# Side-chain swaps in a minibinder against a WYL domain-containing protein

A tryptophan, the only one in the target sequence, lies on a strand within the site studied here, which also takes in a proline-rich loop and the end of the chain. The target was a WYL domain-containing protein from Thalassospira sp., and the design was a 75-residue minibinder. All structures were computed, and the rankings reflect predicted interface quality, not measured binding.

Target sequence: MDMLDFLEDAIDQMRVISITYAPGDRVIEPHALGRTRDGHYVLRAYQTSGATSSGKPEGWKLFRVDRIYDACGLDMKFEFPRPLYNPLDSAMRGGVIAHL

Starting binder: RRSRYSPAESRRYREAYARDLEAAEHDPRLRSQFSPPGSPEEMRRMFEEVGRPELFPVYLRLAAEATDDEYDARR

Backbone model:
């Protein structure tokens, strides 16, 4: 399965997903998929639980898609964008591929 | 899903962001989850466009207080 296709589908369905992304697994609500100015694919998501590097397991995160080791859909959906979702995300200067 | 925001979607999300930012001034939990996503000039224009130019200084203050919580990503 193509990771980009999976993430686009999860955004379209507003599906909660789990990703393996150092230092461990994270439960997230994927909000937007796009590319940086340099062409890297990135995912803007709200993390609800799981591993963190900073000790903040809940909040807005930006993930490099090429650093997602694995992803799977969970049997949960979210219904609304989390507060402070911003469509002017400067990380996606290379273009937005999918959004809520 | 879409690869582009329609004009109506864009305004709706921008207005919602402004409301959320105002709420974050008074809600420490919402503030702690804040991650400043845009360039200052784009954010200034956004607040002007939605009729809330007074929120740009609030955005700058909250952005200066935020600890970057993004993992392994670069802008």
């Amino acid at each position: 399965m193509d990771m980009l296709d999976f993430l686009e589908d999860a955004i379209d369905q507003m599906r909660v997903i789990s990703i393996t992304y150092a230092p461990g697994d994270r439960v997230i609500e994927p909000h937007a998929l796009g590319r940086t100015r340099d062409g890297h694919y990135v995912l803007r998501a709200y993390q609800t639980s799981g591993a963190t590097s900073s000790g903040k397991p809940e909040g807005w995160k930006l993930f490099r898609v090429d650093r997602i080791y694995d992803a799977c859909g969970l049997d949960m959906k979210f219904e609304f964008p989390r507060p402070l979702y911003n469509p002017l995300d400067s990380a996606m200067r290379g273009g937005v591929i999918a959004h809520l | 899903r879409r690869s582009r925001y329609s004009p109506a979607e864009s305004r709706r999300y921008r207005e919602a962001y402004a409301r959320d930012l105002e709420a974050a001034e008074h809600d420490p939990r919402l503030r702690s989850q804040f991650s400043p996503p845009g360039s200052p000039e784009e954010m200034r224009r956004m607040f002007e466009e939605v009729g809330r130019p007074e929120l740009f200084p609030v955005y700058l203050r909250l952005a200066a207080e935020a600890t970057d919580d993004e993992y392994d990503a670069r802008r």

In the starting model, the binder's N-terminal loop lay along target I97 and H99. Its first helix presented Y13, Y17 and D20 to the target loop spanning P81 to P87, with L30 and F34 also meeting target L84. Further along, binder S35 rested on target W60, and the backbone of binder P37 hydrogen-bonded to target S90. Each variant was made from the running best and compared with it.

## S35P

S35P left the ranking about where it was. In this binder loop, serine had touched target W60, and proline kept that contact while also reaching L84. Elsewhere, binder R1 lost its salt bridge to target E8. The position seemed to tolerate a rigid nonpolar ring without profiting from it, and serine stayed.

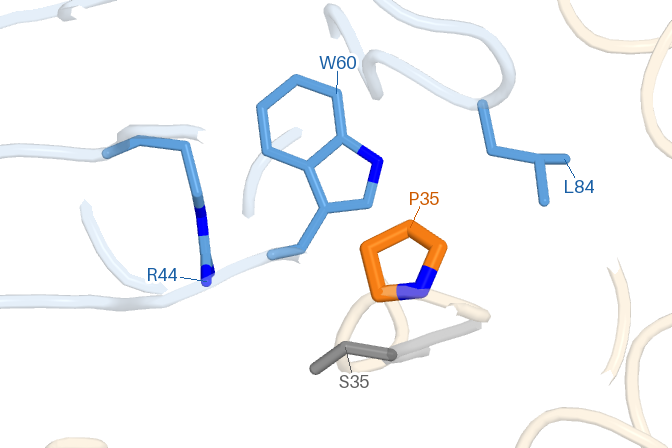
Binder S35P is shown near target R44, W60 and L84, with the old side chain gray, the new one orange and target residues blue, as in all close-ups. Only one of the repeated predictions is pictured each time, with dashes for its possible hydrogen bonds; the discussion ignores those that don't recur across predictions.

## Q33E + E70R

The Q33E + E70R variant ranked lower and was set aside. Q33, in the binder's second helix, had hydrogen-bonded to target Y46 and lain against G59, whereas loop residue E70 only grazed target L62. The variant could not be placed reliably. Glutamate lacks glutamine's hydrogen-bond donor and would bring a negative charge near target E58, but the charge reversal at 70 could equally have been responsible.

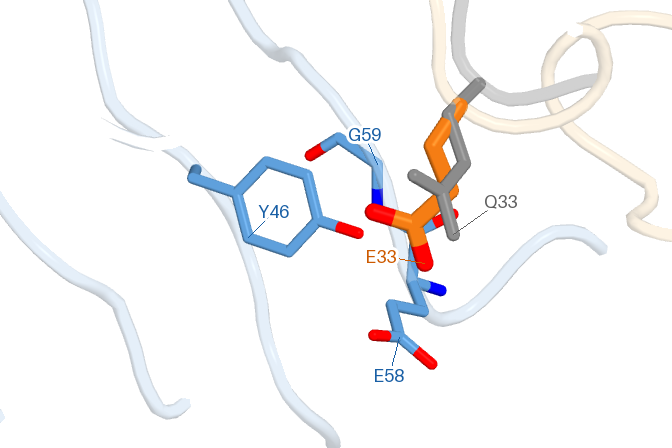
Binder Q33E is shown near target Y46, E58 and G59, with the variant laid onto the earlier pose.

## E9R + L30K

E9R + L30K ranked below the running best. E9, in the first helix, had only brushed target H99, while L30, in the second, sat against target P83 and L84. No dependable pose emerged. A charged lysine is plausibly a poor partner for that nonpolar pair, although its effect could not be separated from that of R9.

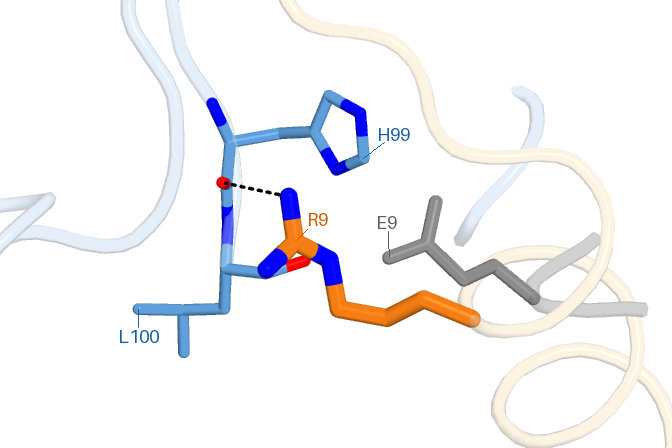
Binder E9R is shown beside target H99 and L100.

## E70T

With E70T, the ranking was essentially unchanged. Threonine settled against target K61 and L62, where glutamate had made only glancing contact with L62. At the binder's N-terminus, meanwhile, R2 lost its backbone bond with target H99 and S3 left I97. The closer local fit brought no net benefit, and the swap was not kept.

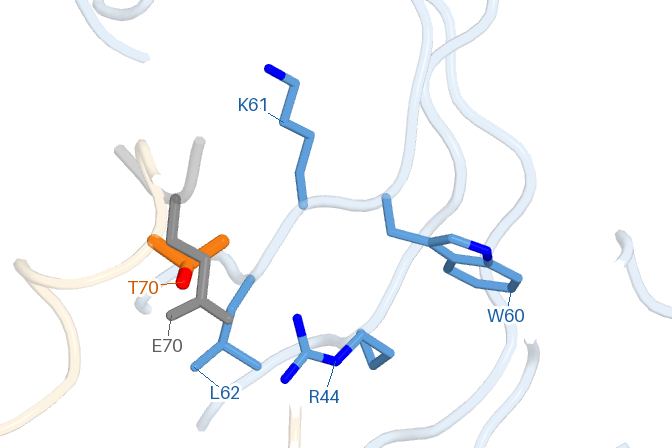
Binder E70T is shown among target R44, W60, K61 and L62.

## L30K + G38A

Combining L30K with G38A lowered the ranking. Binder loop residue G38 had been marginally in touch with target L88 and S90, and the variant's placement was too uncertain to describe. Both variants containing L30K had now ranked lower, suggesting that target P83 and L84 preferred leucine there. Lysine was never tested alone, however, and alanine may have restricted the loop.

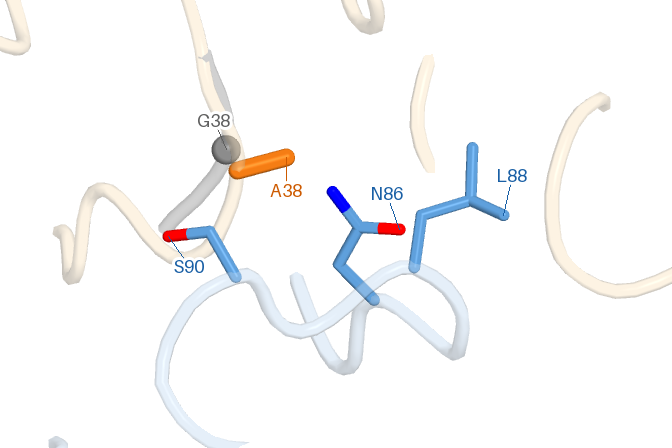
Binder G38A is shown near target N86, L88 and S90.

## Y17D

Y17D ranked far lower. The tyrosine had projected from the binder's first helix onto target L84 and N86, and with aspartate no credible pose was found. As a single swap, this tied the loss to position 17. A short, charged side chain probably could not replace the broad surface that the ring offered to the target loop.

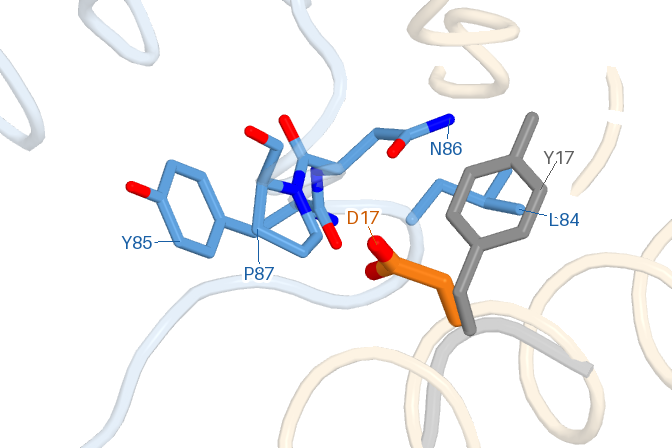
Binder Y17D is shown near target L84, Y85, N86 and P87, with the variant laid onto the earlier pose.

## Y17R + D20E

Y17R + D20E also fell far below the running best. D20, a helical turn beyond Y17, had touched target P83 and L84 and hydrogen-bonded to the L84 backbone. This variant likewise lacked a trustworthy pose. The result fitted a preference for an aromatic ring over either charge at 17, though lengthening the acid at 20 may have contributed.

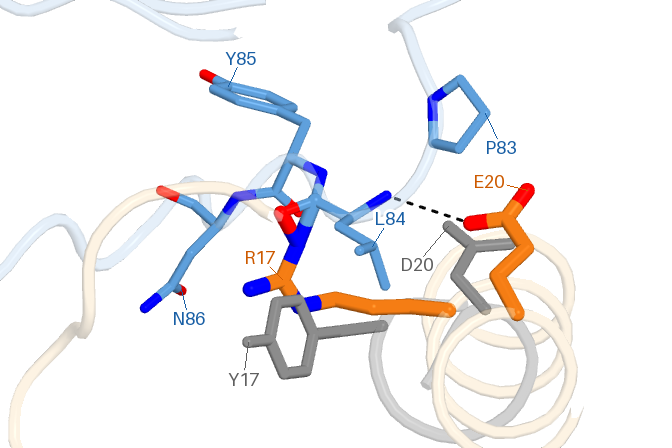
Binder Y17R + D20E is shown beside target P83, L84, Y85 and N86.

## S3W + D20V + F34I

The variant S3W + D20V + F34I ranked much lower. Binder S3 had lain against target I97, and D20 and F34 against L84, but the new contacts could not be established. Valine cannot supply aspartate's side-chain hydrogen bond, tryptophan might crowd the N-terminal loop, and isoleucine removes an aromatic face. Any of these could have mattered, and the starting design remained the running best.

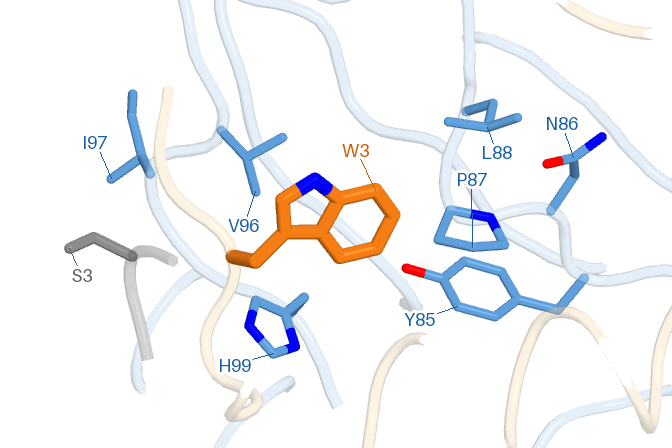
Binder S3W is shown near target Y85 to L88, V96, I97 and H99, with the variant laid onto the earlier pose.

## S10L + P37N

S10L + P37N ranked higher and became the running best. In the first helix, leucine reached target P87, where serine had made no lasting contact. In the loop, asparagine preserved the backbone bonds to target S90, added a hydrogen bond to N86 and touched R44 instead of D89. The added nonpolar contact and the amide bond may each have helped, and the gain came despite binder D69 losing its polar links to target S54 and K61.

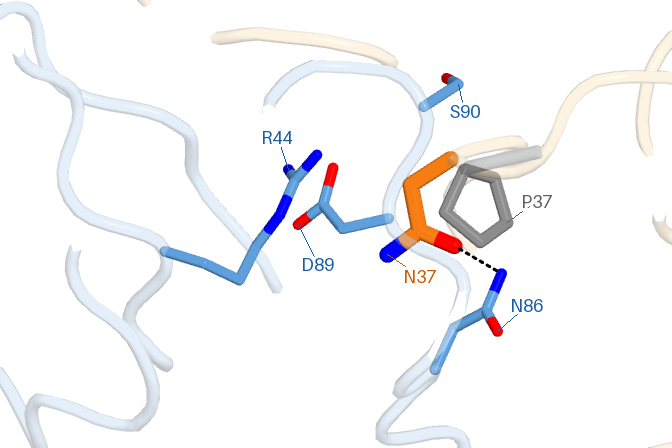
Binder P37N is shown among target R44, N86, D89 and S90.

## S3G

S3G raised the ranking and was carried forward. Serine had simply rested on target I97, whereas glycine formed a backbone-to-backbone hydrogen bond with it and also bonded to H99. Binder R1 gained a backbone pairing with H99, although R4 lost its own bond to that residue. Glycine's small size and conformational freedom probably let the binder's main chain lie closer along the target strand.

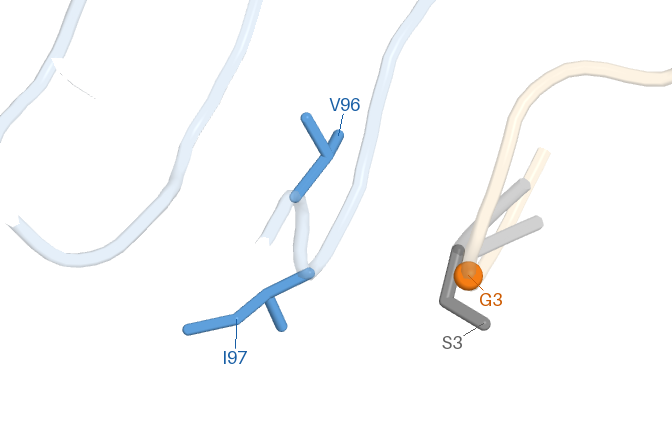
Binder S3G is shown beside target V96 and I97.

## Y13F + R14E

The Y13F + R14E variant ranked above the running best and replaced it. Both positions lay in the first helix. Phenylalanine retained the ring contacts with target P81, Y85 and P87, and lay against L100 where the tyrosine hydroxyl had bonded to its backbone. Position 14 only skimmed target P87 and L88 before and after. This largely nonpolar patch may suit a plain ring, but the charge reversal could also have contributed.

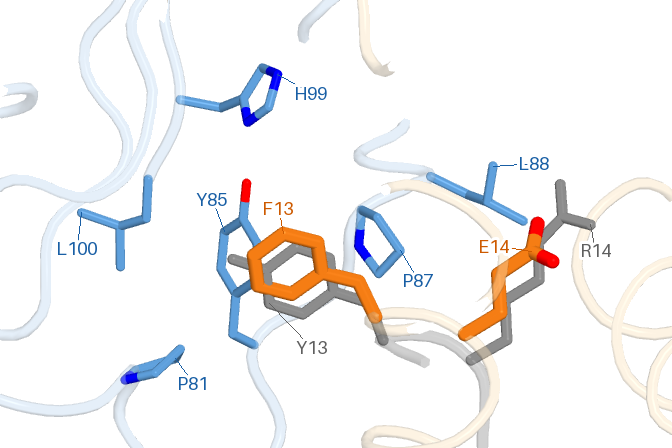
Binder Y13F + R14E is shown near target P81, Y85, P87, L88, H99 and L100.

## G3S + F13Y + N37F

G3S + F13Y + N37F dropped far down the ranking. Serine lost the backbone pairing with target I97, and binder R1 came away from H99. Tyrosine regained its bond to the L100 backbone. F37 spread across target R44, W60, Y85, N86 and D89, but could not make asparagine's hydrogen bond to N86. The broader contact did not rescue this combination, and no single swap could be blamed.

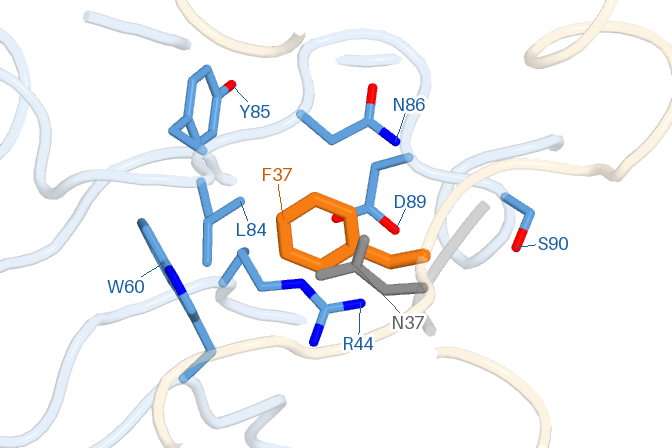
Binder N37F is shown among target R44, W60, L84, Y85, N86, D89 and S90.

## E70S

E70S ranked about level with the running best and was not adopted. By this stage, binder E70 formed a salt bridge with target R44, and serine left only faint contact with R44 and L62. Together with the threonine result, this suggested that the position, and its salt bridge, contributed little.

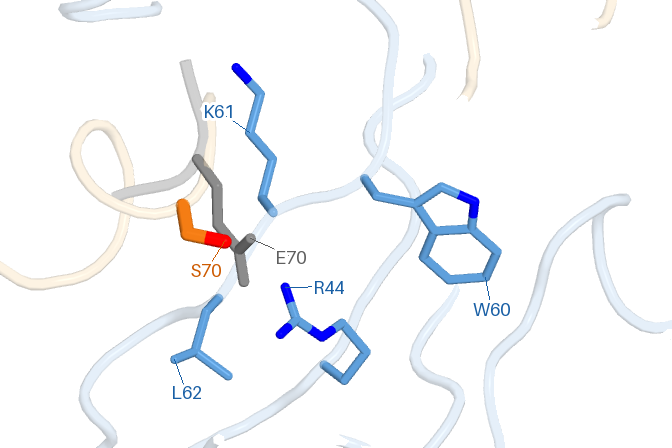
Binder E70S is shown near target R44, W60, K61 and L62.

## F13Y + N37A

F13Y + N37A produced a much lower ranking. Alanine kept the backbone bonds to target S90 but lost the hydrogen bond to N86 and the contact with R44, while tyrosine again bonded to the L100 backbone. Binder G3 was retained this time, so a large drop did not require its loss. Both variants that restored Y13 also removed N37, leaving their separate contributions unresolved.

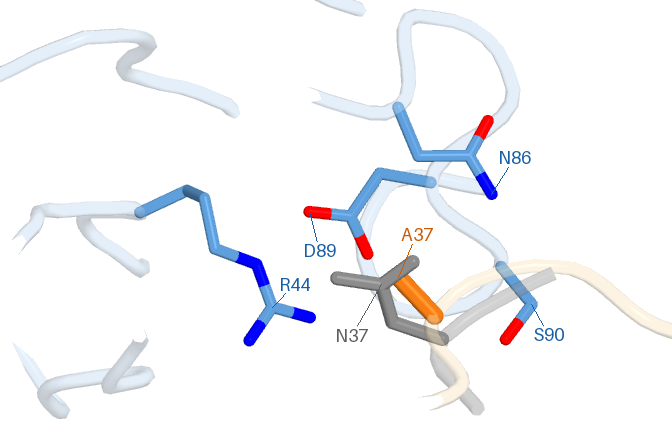
Binder N37A is shown among target R44, N86, D89 and S90.

## R4G + S35K + S39Q

R4G + S35K + S39Q ranked higher, and all three loop swaps were kept. R4 had scarcely met target V96 and H99, whereas glycine made a backbone hydrogen bond to H99. K35 stayed on target W60, and Q39 lay against R93 in place of serine's hydrogen bond. Binder E9 also gained a bond to H99, and the N37 backbone one to N86. A second glycine may have eased the N-terminal fit, but no swap was isolated.

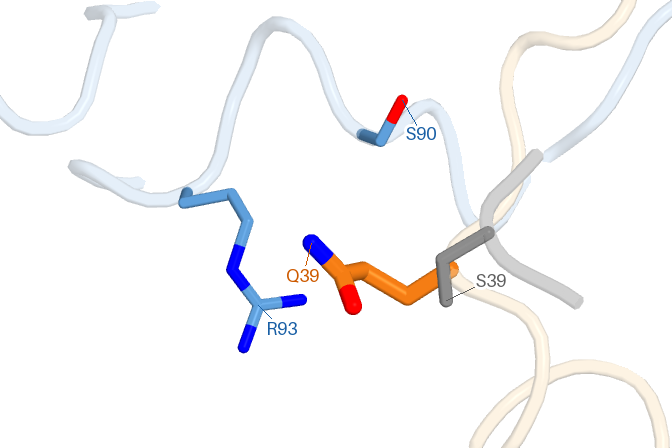
Binder S39Q is shown beside target S90 and R93.

## Y5L + E9I + D20E

Y5L + E9I + D20E ranked far lower and was discarded. Binder Y5 had hydrogen-bonded to target Y85 and touched Y85, P87, V96 and H99, but leucine reached only H99 and L100. I9 lost glutamate's hold on H99, and binder R1 detached from D12 and H99. Because E20 preserved aspartate's contacts, the disruption around H99 seemed the likelier cause.

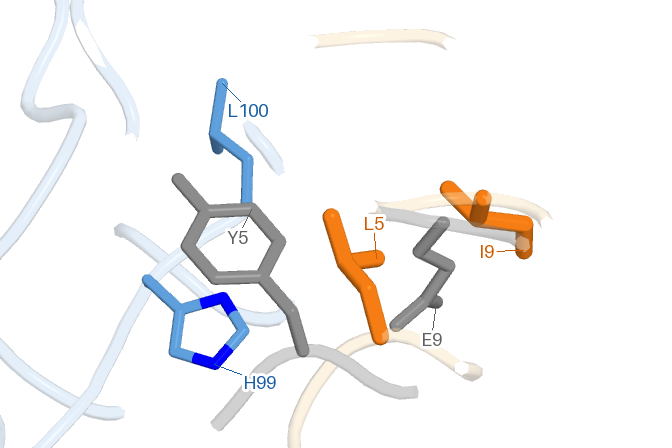
Binder Y5L + E9I is shown near target H99 and L100, with the old binder laid onto the new pose.

## What the predictions favored

The best design overall carried S3G + R4G + S10L + Y13F + R14E + S35K + P37N + S39Q. It ranked far higher than the start, and its interface was predicted with confidence.

Final binder: RRGGYSPAELRRFEEAYARDLEAAEHDPRLRSQFKPNGQPEEMRRMFEEVGRPELFPVYLRLAAEATDDEYDARR

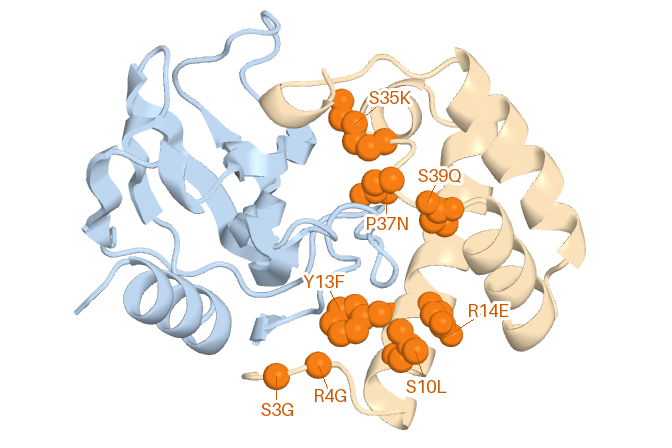
The whole final complex is shown with the target pale blue, the binder pale orange and the side chains that differ from the start as orange spheres.

Along target I97 and H99, the predictions favored a binder terminus able to hydrogen-bond through its backbone, with glycine at 3 and possibly at 4, supported by Y5 and E9. On the target loop from P83 to P87, they favored aromatic residues at binder 13 and 17, leucines at 10 and 30, and an acid at 20 reaching the L84 backbone. Beside target N86 and S90, they favored asparagine at 37, which bonded through both side chain and backbone. Binder positions 35 and 70 appeared tolerant.

The predictions argued against a charge at binder 17 and, less directly, lysine at 30, bulk at 3, aliphatic replacements at 5 and 9, and tyrosine at 13 combined with loss of N37. Of these preferences, only glycine over serine at 3 and tyrosine over aspartate at 17 rested on single swaps, and the rest were inferred from combinations.